Target, a bacterial DUF433 domain-containing protein: MTAYSNIIKINPNKRFGKPCIRETRITVYDVLKYLASGMQIEQIIDDFPELTKEDISACLAFAADREHKLQYA

Starting binder, a nanobody: QVQLQESGGGLVQAGGSLRLSCAASGQLFSVLSMGWFRQAPGKEREFVALIELIQGSTYYADSVQGRFTISRDNAETTVYLQMNSLKPEDTAVYYCAASDRARKRSESAYPYWGQGTQVTVSS

Computed backbone of the complex, before any changes:
């Protein structure tokens, strides 16, 4: 599993501080919505060639970490 | 299934403006983008504009960049195409289309189509 901290960045001046992938404007939320709509990882990368499979895994890891923290908050 | 209905076409003088509307209905959960294509007589259908429905990002053909604006109604599943500074070469049937892909300009990526609305720009 790739650590997400080198991939998922938070910049308060970008997308209202939402977690984004690297230097892109694509958020973790965007990726989660594409997956939920039924897009396959390969389709997401084809549509957004600036992303890699590692980037999508980082989005999932970020979301899983967030869910785990909310459970114990 | 997804149903698309265009409206707003008509006759306008060169330099004028029109606003096209596309109302979407049906099973919209998997619709990730909507766009506009156009077909002039004797020519292939060509991409005009698209809007990604998750991010809200917009993309335009070079021939309409700066003159056309695609947008959507936040309260409804309606997409608009504002066409300014119209030229005779913009004369075409304009089609609304919807896709389960987010950022495709090829008509083959759009499984759902409206019936089209005529735009005629007189010189």
């Amino acid at each position: 599993m790739t650590a997400y901290s080198n991939i998922i960045k938070i910049n308060p001046n970008k997308r209202f501080g939402k977690p984004c992938i690297r230097e892109t404007r694509i958020t973790v939320y965007d990726v989660l919505k594409y997956l939920a709509s039924g897009m396959q990882i390969e389709q997401i990368i084809d549509d957004f060639p600036e992303l890699t499979k590692e980037d999508i895994s980082a989005c999932l890891a970020f979301a899983a970490d967030r869910e785990h923290k909310l459970q114990y908050a | 299934q997804v149903q698309l209905q265009e409206s707003g076409g008509g006759l306008v003088q060169a330099g004028g403006s029109l606003r096209l509307s596309c109302a979407a209905s049906g099973q919209l959960f998997s619709v990730l983008s909507m766009g506009w294509f156009r077909q002039a007589p004797g020519k292939e259908r060509e991409f005009v504009a698209l809007i990604e429905l998750i991010q809200g990002s917009t993309y335009y053909a070079d021939s309409v960049q700066g003159r056309f604006t695609i947008s959507r109604d936040n309260a409804e599943t309606t997409v608009y195409l504002q066409m300014n500074s119209l030229k005779p070469e913009d004369t075409a049937v304009y089609y609304c289309a919807a896709s389960d892909r987010a950022r495709k300009r090829s008509e083959s990526a759009y499984p759902y189509w409206g019936q089209g609305t005529q735009v005629t720009v007189s010189s």

The site combined helical target residues, including D30, K33, Y34, S37, Q43, D46 and D47, with loop residues such as I26, M39, F48 and E50. It offered aromatic and other nonpolar surface alongside a cluster of acidic side chains. The nanobody, numbered sequentially here, began with its CDR1 and CDR2 loops against the region around target Y34 and its CDR3 against the acidic cluster.

All structures and binding changes described here came from computer predictions, not laboratory measurements. Each variant was built from, and compared with, the best design up to that point, called the parent.

The first swap was F to T at position 29, in CDR1, where the phenylalanine had no steady contact with the target. The variant's predicted binding paralleled the parent's, and the swap was not kept. Its placement on the target was uncertain, but the tie suggested that the aromatic ring contributed little.

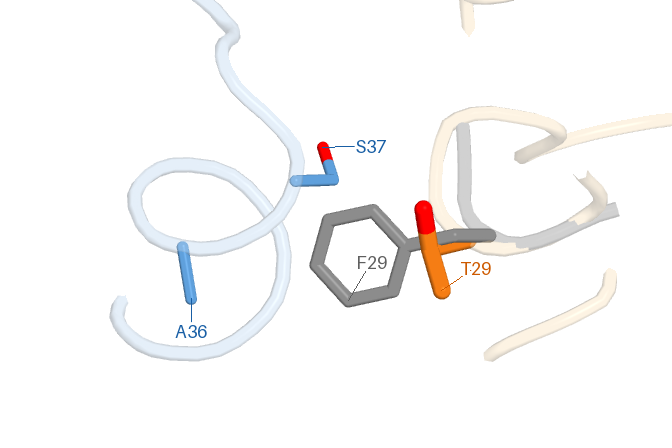
F to T at position 29 near target A36 and S37, with the old side chain gray, the new one orange and target residues blue. Each close-up shows one of several predicted models, with close polar atoms joined by dashes; the text goes by what most predictions agree on, which may be fewer bonds.

Two CDR1 swaps came together, S to R at position 30 and L to Y at position 32. Binder S30 had grazed target S37, while L32 rested against target S37 and M39. In a word, the predicted effect was neutral, and the parent stayed. No dependable structure showed whether both larger side chains were tolerated or their effects canceled.

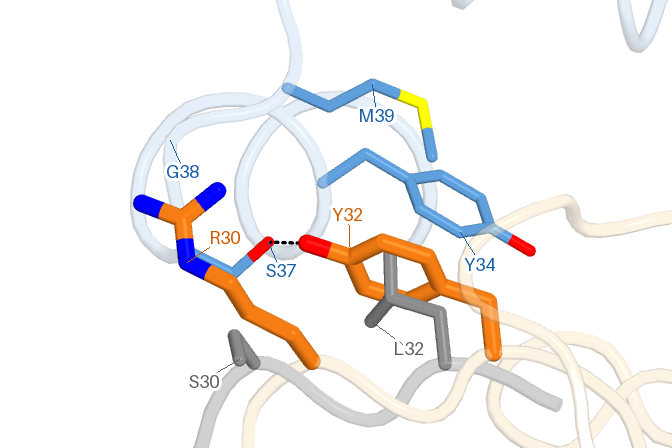
S to R at position 30 and L to Y at position 32, with target Y34, S37, G38 and M39.

The next variant paired L to V at position 32 with R to V at position 101. Besides L32's contacts, this involved a CDR3 arginine that lay against target Q43 and D47, hydrogen-bonded to the Q43 backbone and formed salt bridges with D46 and D47. With these swaps, the binder was expected to bind less tightly. The complex was poorly defined. Valine cannot form salt bridges, a plausible cost, though this variant could not separate the two swaps.

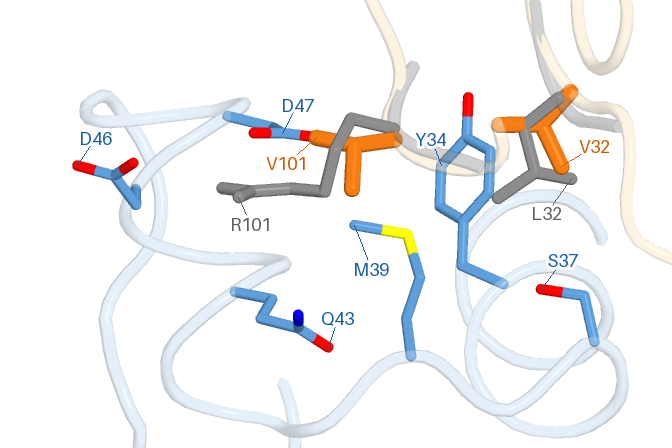
L to V at position 32 and R to V at position 101, overlaid on the parent near target M39, D46 and D47.

Position 29 was changed again, from F to M, replacing the ring that had no lasting hold on the target. Predicted affinity was neither raised nor lowered, so the phenylalanine remained. The binding arrangement was unclear, but similar results for a flexible nonpolar side chain and a small polar one suggested an undemanding position.

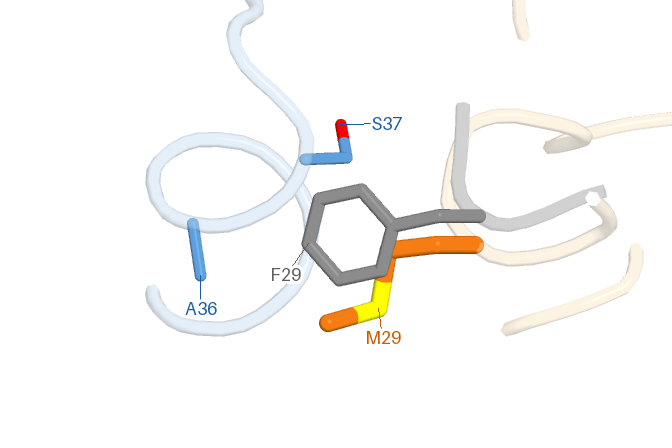
F to M at position 29, with target A36 and S37.

Q to G at position 55 came with R to K at position 103. In CDR2, Q55 had brushed target I26, D30, Y34 and F48; in CDR3, R103 lay on target F48 and formed a salt bridge with E50. Recognition of the target was predicted to deteriorate, and no reliable pose emerged. Lysine keeps the charge but lacks arginine's reach and flat guanidinium group, while glycine can loosen a loop. Either could have mattered.

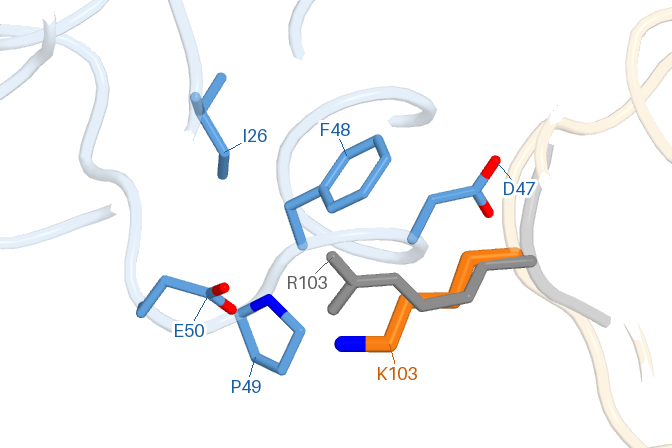
R to K at position 103, with target I26, D47, F48, P49 and E50.

Another variant combined R to K at position 101 with A to G at position 102. Binder R101 paired with target D46 and D47, while A102 sat against target Y34 and F48 and hydrogen-bonded to D47 through its backbone. This variant underperformed the parent in predicted binding, and its contacts could not be established. Keeping the positive charge was not enough here, perhaps because lysine offers fewer hydrogen bonds or because glycine removed a packing methyl group.

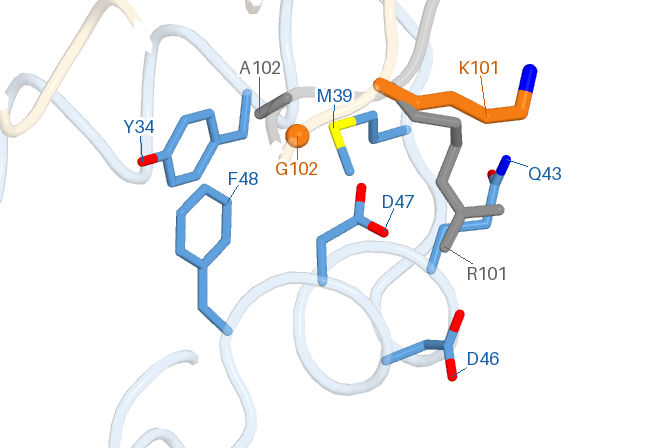
R to K at position 101 and A to G at position 102, with target Y34, D46, D47 and F48.

A to M at position 102, on its own, enlarged the side chain beside target Y34 and F48. The prediction could be summed up as neutral, and alanine was retained. Although the geometry remained uncertain, methionine may have been flexible enough to fit, and a backbone hydrogen bond need not depend on one particular side chain.

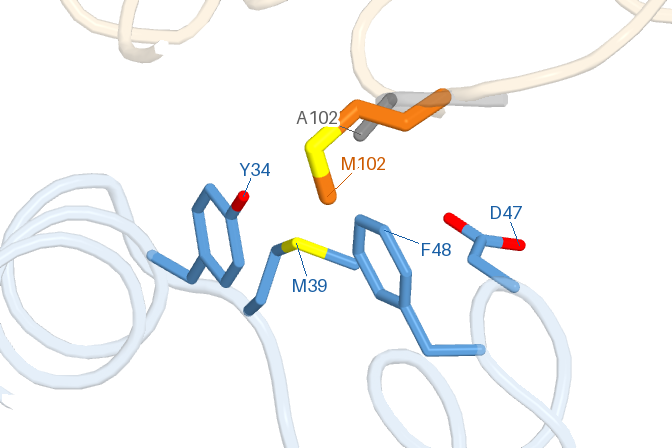
A to M at position 102, with target Y34, M39, D47 and F48.

E to F at position 52 was then joined with A to L at position 102. Both binder residues, E52 in CDR2 and A102 in CDR3, had touched target F48. With this pair, weaker binding was expected. No trustworthy structure explained why, although two bulky replacements might have crowded the same aromatic patch.

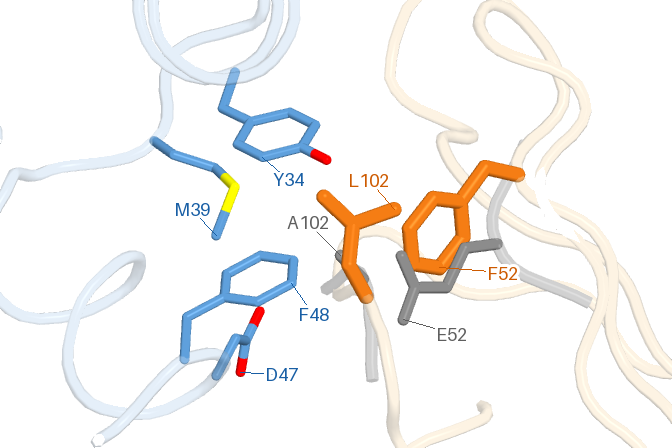
E to F at position 52 and A to L at position 102, with target Y34, M39, D47 and F48.

Next came D to S at position 100 and R to P at position 103, both in CDR3. Binder D100 had only skimmed target M39, whereas R103 engaged target F48 and E50. Relative to the parent, predicted affinity was lowered, and the docking was uncertain. Proline cannot form a salt bridge and constrains the backbone, making it the likelier cause, but it was not tested alone.

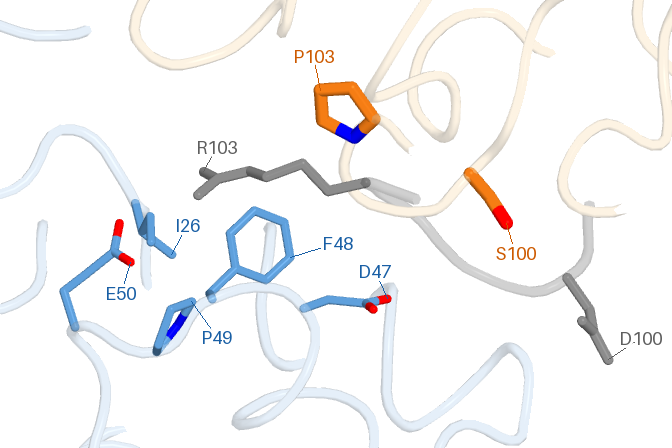
R to P at position 103 and D to S at position 100, with target D47, F48, P49 and E50.

L to V at position 32 was tried by itself, shortening the residue that lay against target S37 and M39. Recognition was predicted to improve, and this variant became the parent. Binder V32 now packed against target Y34, and binder Q55 settled onto target F48. The shorter side chain may have let the nanobody seat differently against these rings. The result also pointed to the loss of R101 as the problem in the earlier double-valine variant.

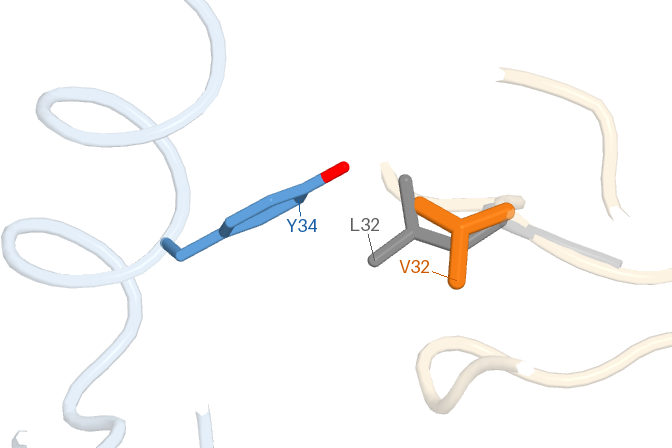
L to V at position 32, with the two binders superimposed beside target Y34.

I to S at position 54 changed a CDR2 residue that, in this parent, nestled among target I26, D30, Y34 and F48. The variant's computed binding fell short of the parent's. It could not be placed with confidence, but a small polar serine would probably have left much of that largely nonpolar surface uncovered.

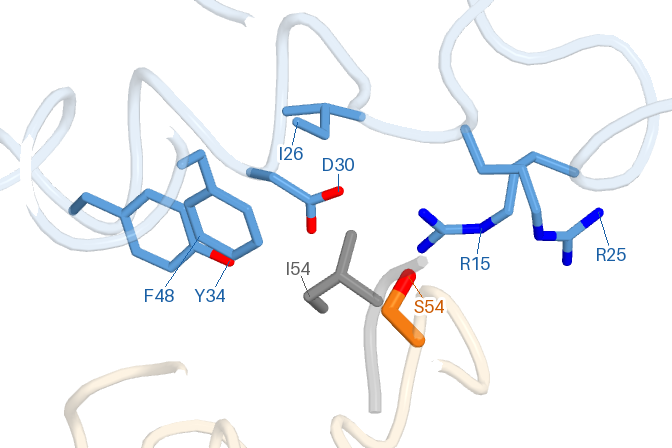
I to S at position 54, overlaid on the parent near target I26, D30, Y34 and F48.

I to L at position 54 was combined with R to N at position 101. Binder I54 had the contacts just described, and R101 still lay against target Q43 and D47, with salt bridges to D46 and D47. Summed up briefly, the prediction was far worse, with no well-defined complex. Asparagine is short and uncharged, and leucine branches differently from isoleucine, so both parts of the interface may have suffered.

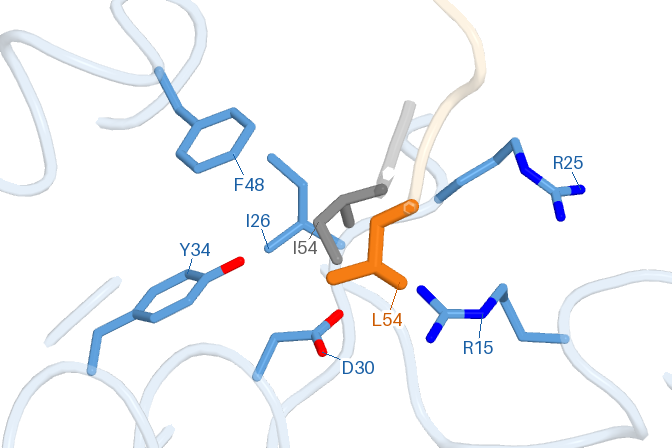
I to L at position 54, overlaid on the parent near target I26, D30, Y34 and F48.

R to W at position 103 replaced the arginine that rested on target F48 and paired with E50. With tryptophan there, the binder was expected to bind far less tightly. Its position on the target was unresolved. Tryptophan could in principle pack against a phenylalanine, but it is bulky and offers no positive charge to a glutamate, which probably made it a poor substitute.

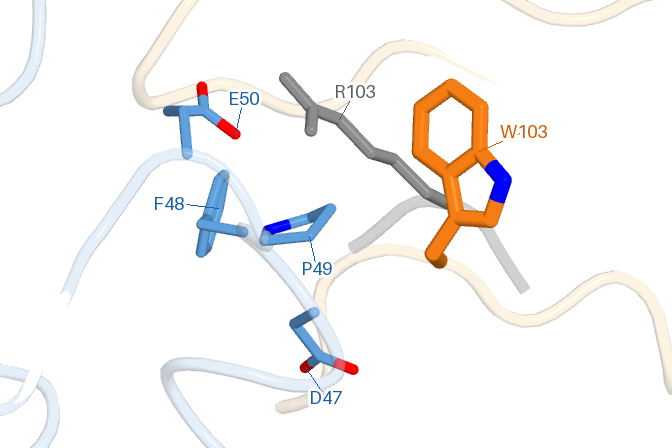
R to W at position 103, with target D47, F48, P49 and E50.

F to S at position 29 came with E to P at position 107. In this parent, F29 leaned on target K33, while E107, in CDR3, had no consistent target contact. Predicted affinity was raised, and both swaps were carried forward. Binder S29 only grazed target S37, and P107 made no steady contact, so the contacts did not explain the gain. Proline might have stiffened CDR3, or removing a negative charge might have helped near an acidic target, but neither swap could be credited separately.

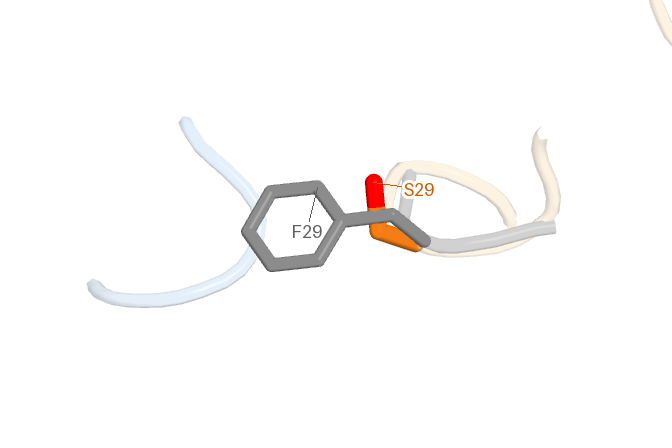
F to S at position 29, with the two binders superimposed and no target residue close enough to be drawn.

E to D at position 52 shortened an acidic side chain that by now made only glancing contact with target Y34. Recognition was predicted to improve, and the variant became the new parent. Binder D52 both packed against target Y34 and hydrogen-bonded to it, while binder V32 gained contact with target M39. With the same charge and one less methylene, aspartate apparently held its carboxylate at a better distance from the tyrosine.

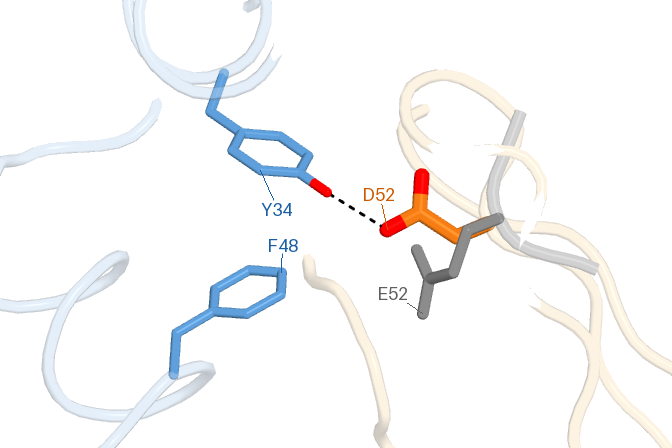
E to D at position 52, with target Y34 and F48.

I to W at position 54 altered a residue that now lay against target D30, K33 and Y34. In predicted binding, the variant greatly underperformed the parent. Binder W54 kept only the contact with target K33, and binder V32 lost its contact with target M39. The large ring probably could not fit where isoleucine had. Together with the serine result, this suggested a need for a nonpolar side chain of moderate size.

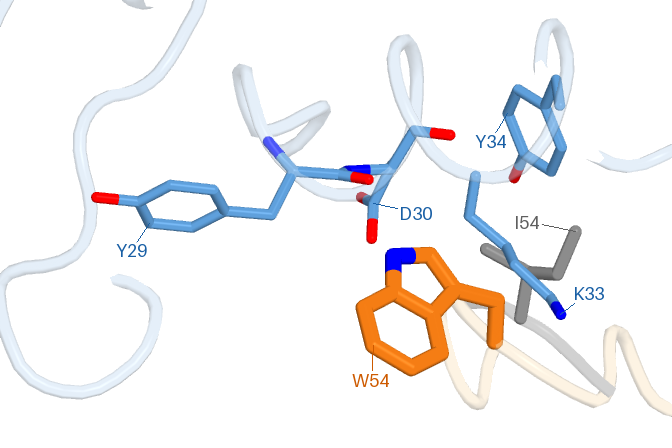
I to W at position 54, with target Y29, D30, K33 and Y34.

R to L at position 101 was made alone, replacing the arginine that touched target Q43 and bridged to D46 and D47. The computed verdict was much worse, and no credible pose was found. Leucine could mimic part of arginine's hydrocarbon stem but not its charged tip. This single swap gave the clearest evidence that the two aspartates favored arginine opposite them.

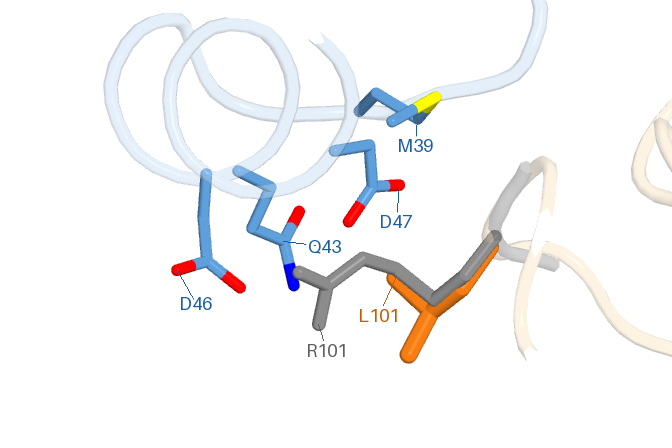
R to L at position 101, overlaid on the parent near target M39, Q43, D46 and D47.

D to K at position 100 reversed the charge of a residue that lightly touched target M39. With this swap, the binder was expected to bind about as tightly, and the parent was kept. Binder K100 likewise only skimmed M39. Extra positive charge seemed to offer little when it had no acidic partner to pair with.

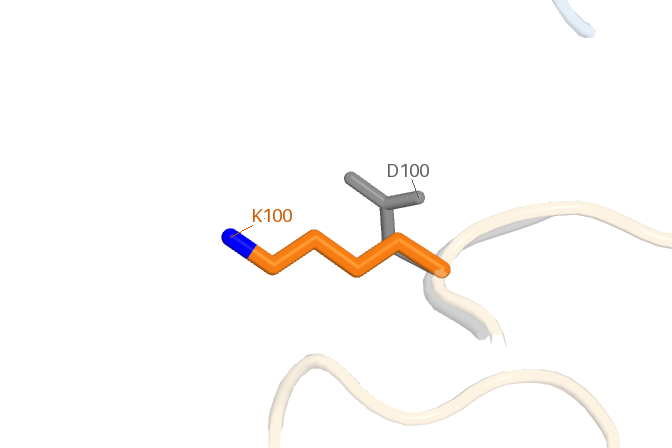
D to K at position 100, with no target residue close enough to be drawn.

R to Y at position 103 again changed the residue that engaged both target F48 and E50. Relative to the parent, predicted affinity was sharply lowered. Binder Y103 still packed on target F48, and binder Q55 gained a hydrogen bond to target Y34, but the salt bridge to E50 was gone. As with tryptophan, an aromatic ring apparently could not make up for the missing charge pair.

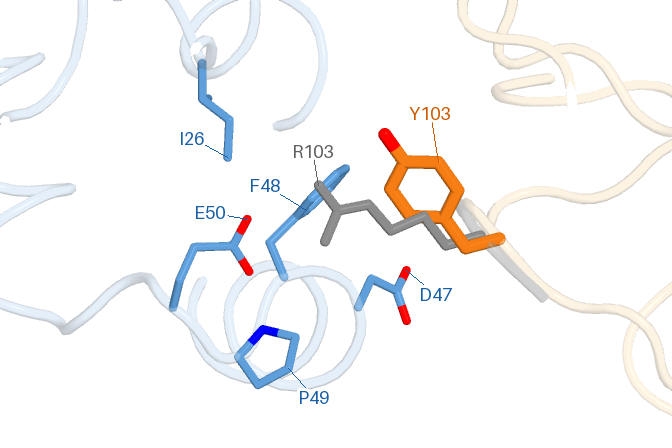
R to Y at position 103, with target I26, D47, F48, P49 and E50.

The best design overall carried four swaps: F to S at position 29, L to V at position 32, E to D at position 52 and E to P at position 107. Its interface was confidently modelled, and its predicted binding was far better than the starting nanobody's.

Final binder: QVQLQESGGGLVQAGGSLRLSCAASGQLSSVVSMGWFRQAPGKEREFVALIDLIQGSTYYADSVQGRFTISRDNAETTVYLQMNSLKPEDTAVYYCAASDRARKRSPSAYPYWGQGTQVTVSS

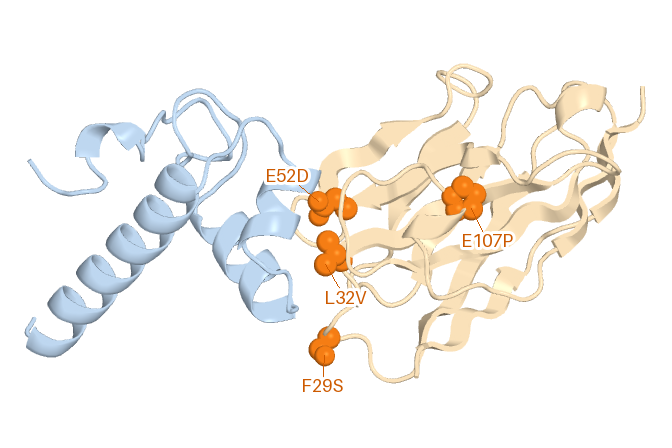
The whole final complex, with the target pale blue, the binder pale orange and side chains that differ from the start as orange spheres.

The predictions favored a binder that met the target's acidic cluster with well-placed positive charges. Binder R101 and K104 paired with target D46 and D47, although K104 was never varied, and R103 paired with target E50 while covering F48. Between the arginines, A102 touched target F48 and hydrogen-bonded to D47 through its backbone. Every variant that replaced either arginine fared worse, including those with lysine, though these also carried a second swap.

Around target Y34, the predictions favored compact side chains: valine at binder position 32 against Y34 and M39, aspartate at 52 for a hydrogen bond, and isoleucine at 54 against D30, K33 and Y34, with Q55 also resting on D30. Positions 29 and 100 looked more permissive, and S29 and P107 were supported only as a pair. The changes to avoid were uncharged replacements at 101 or 103 and either a small polar residue or a very bulky one at 54.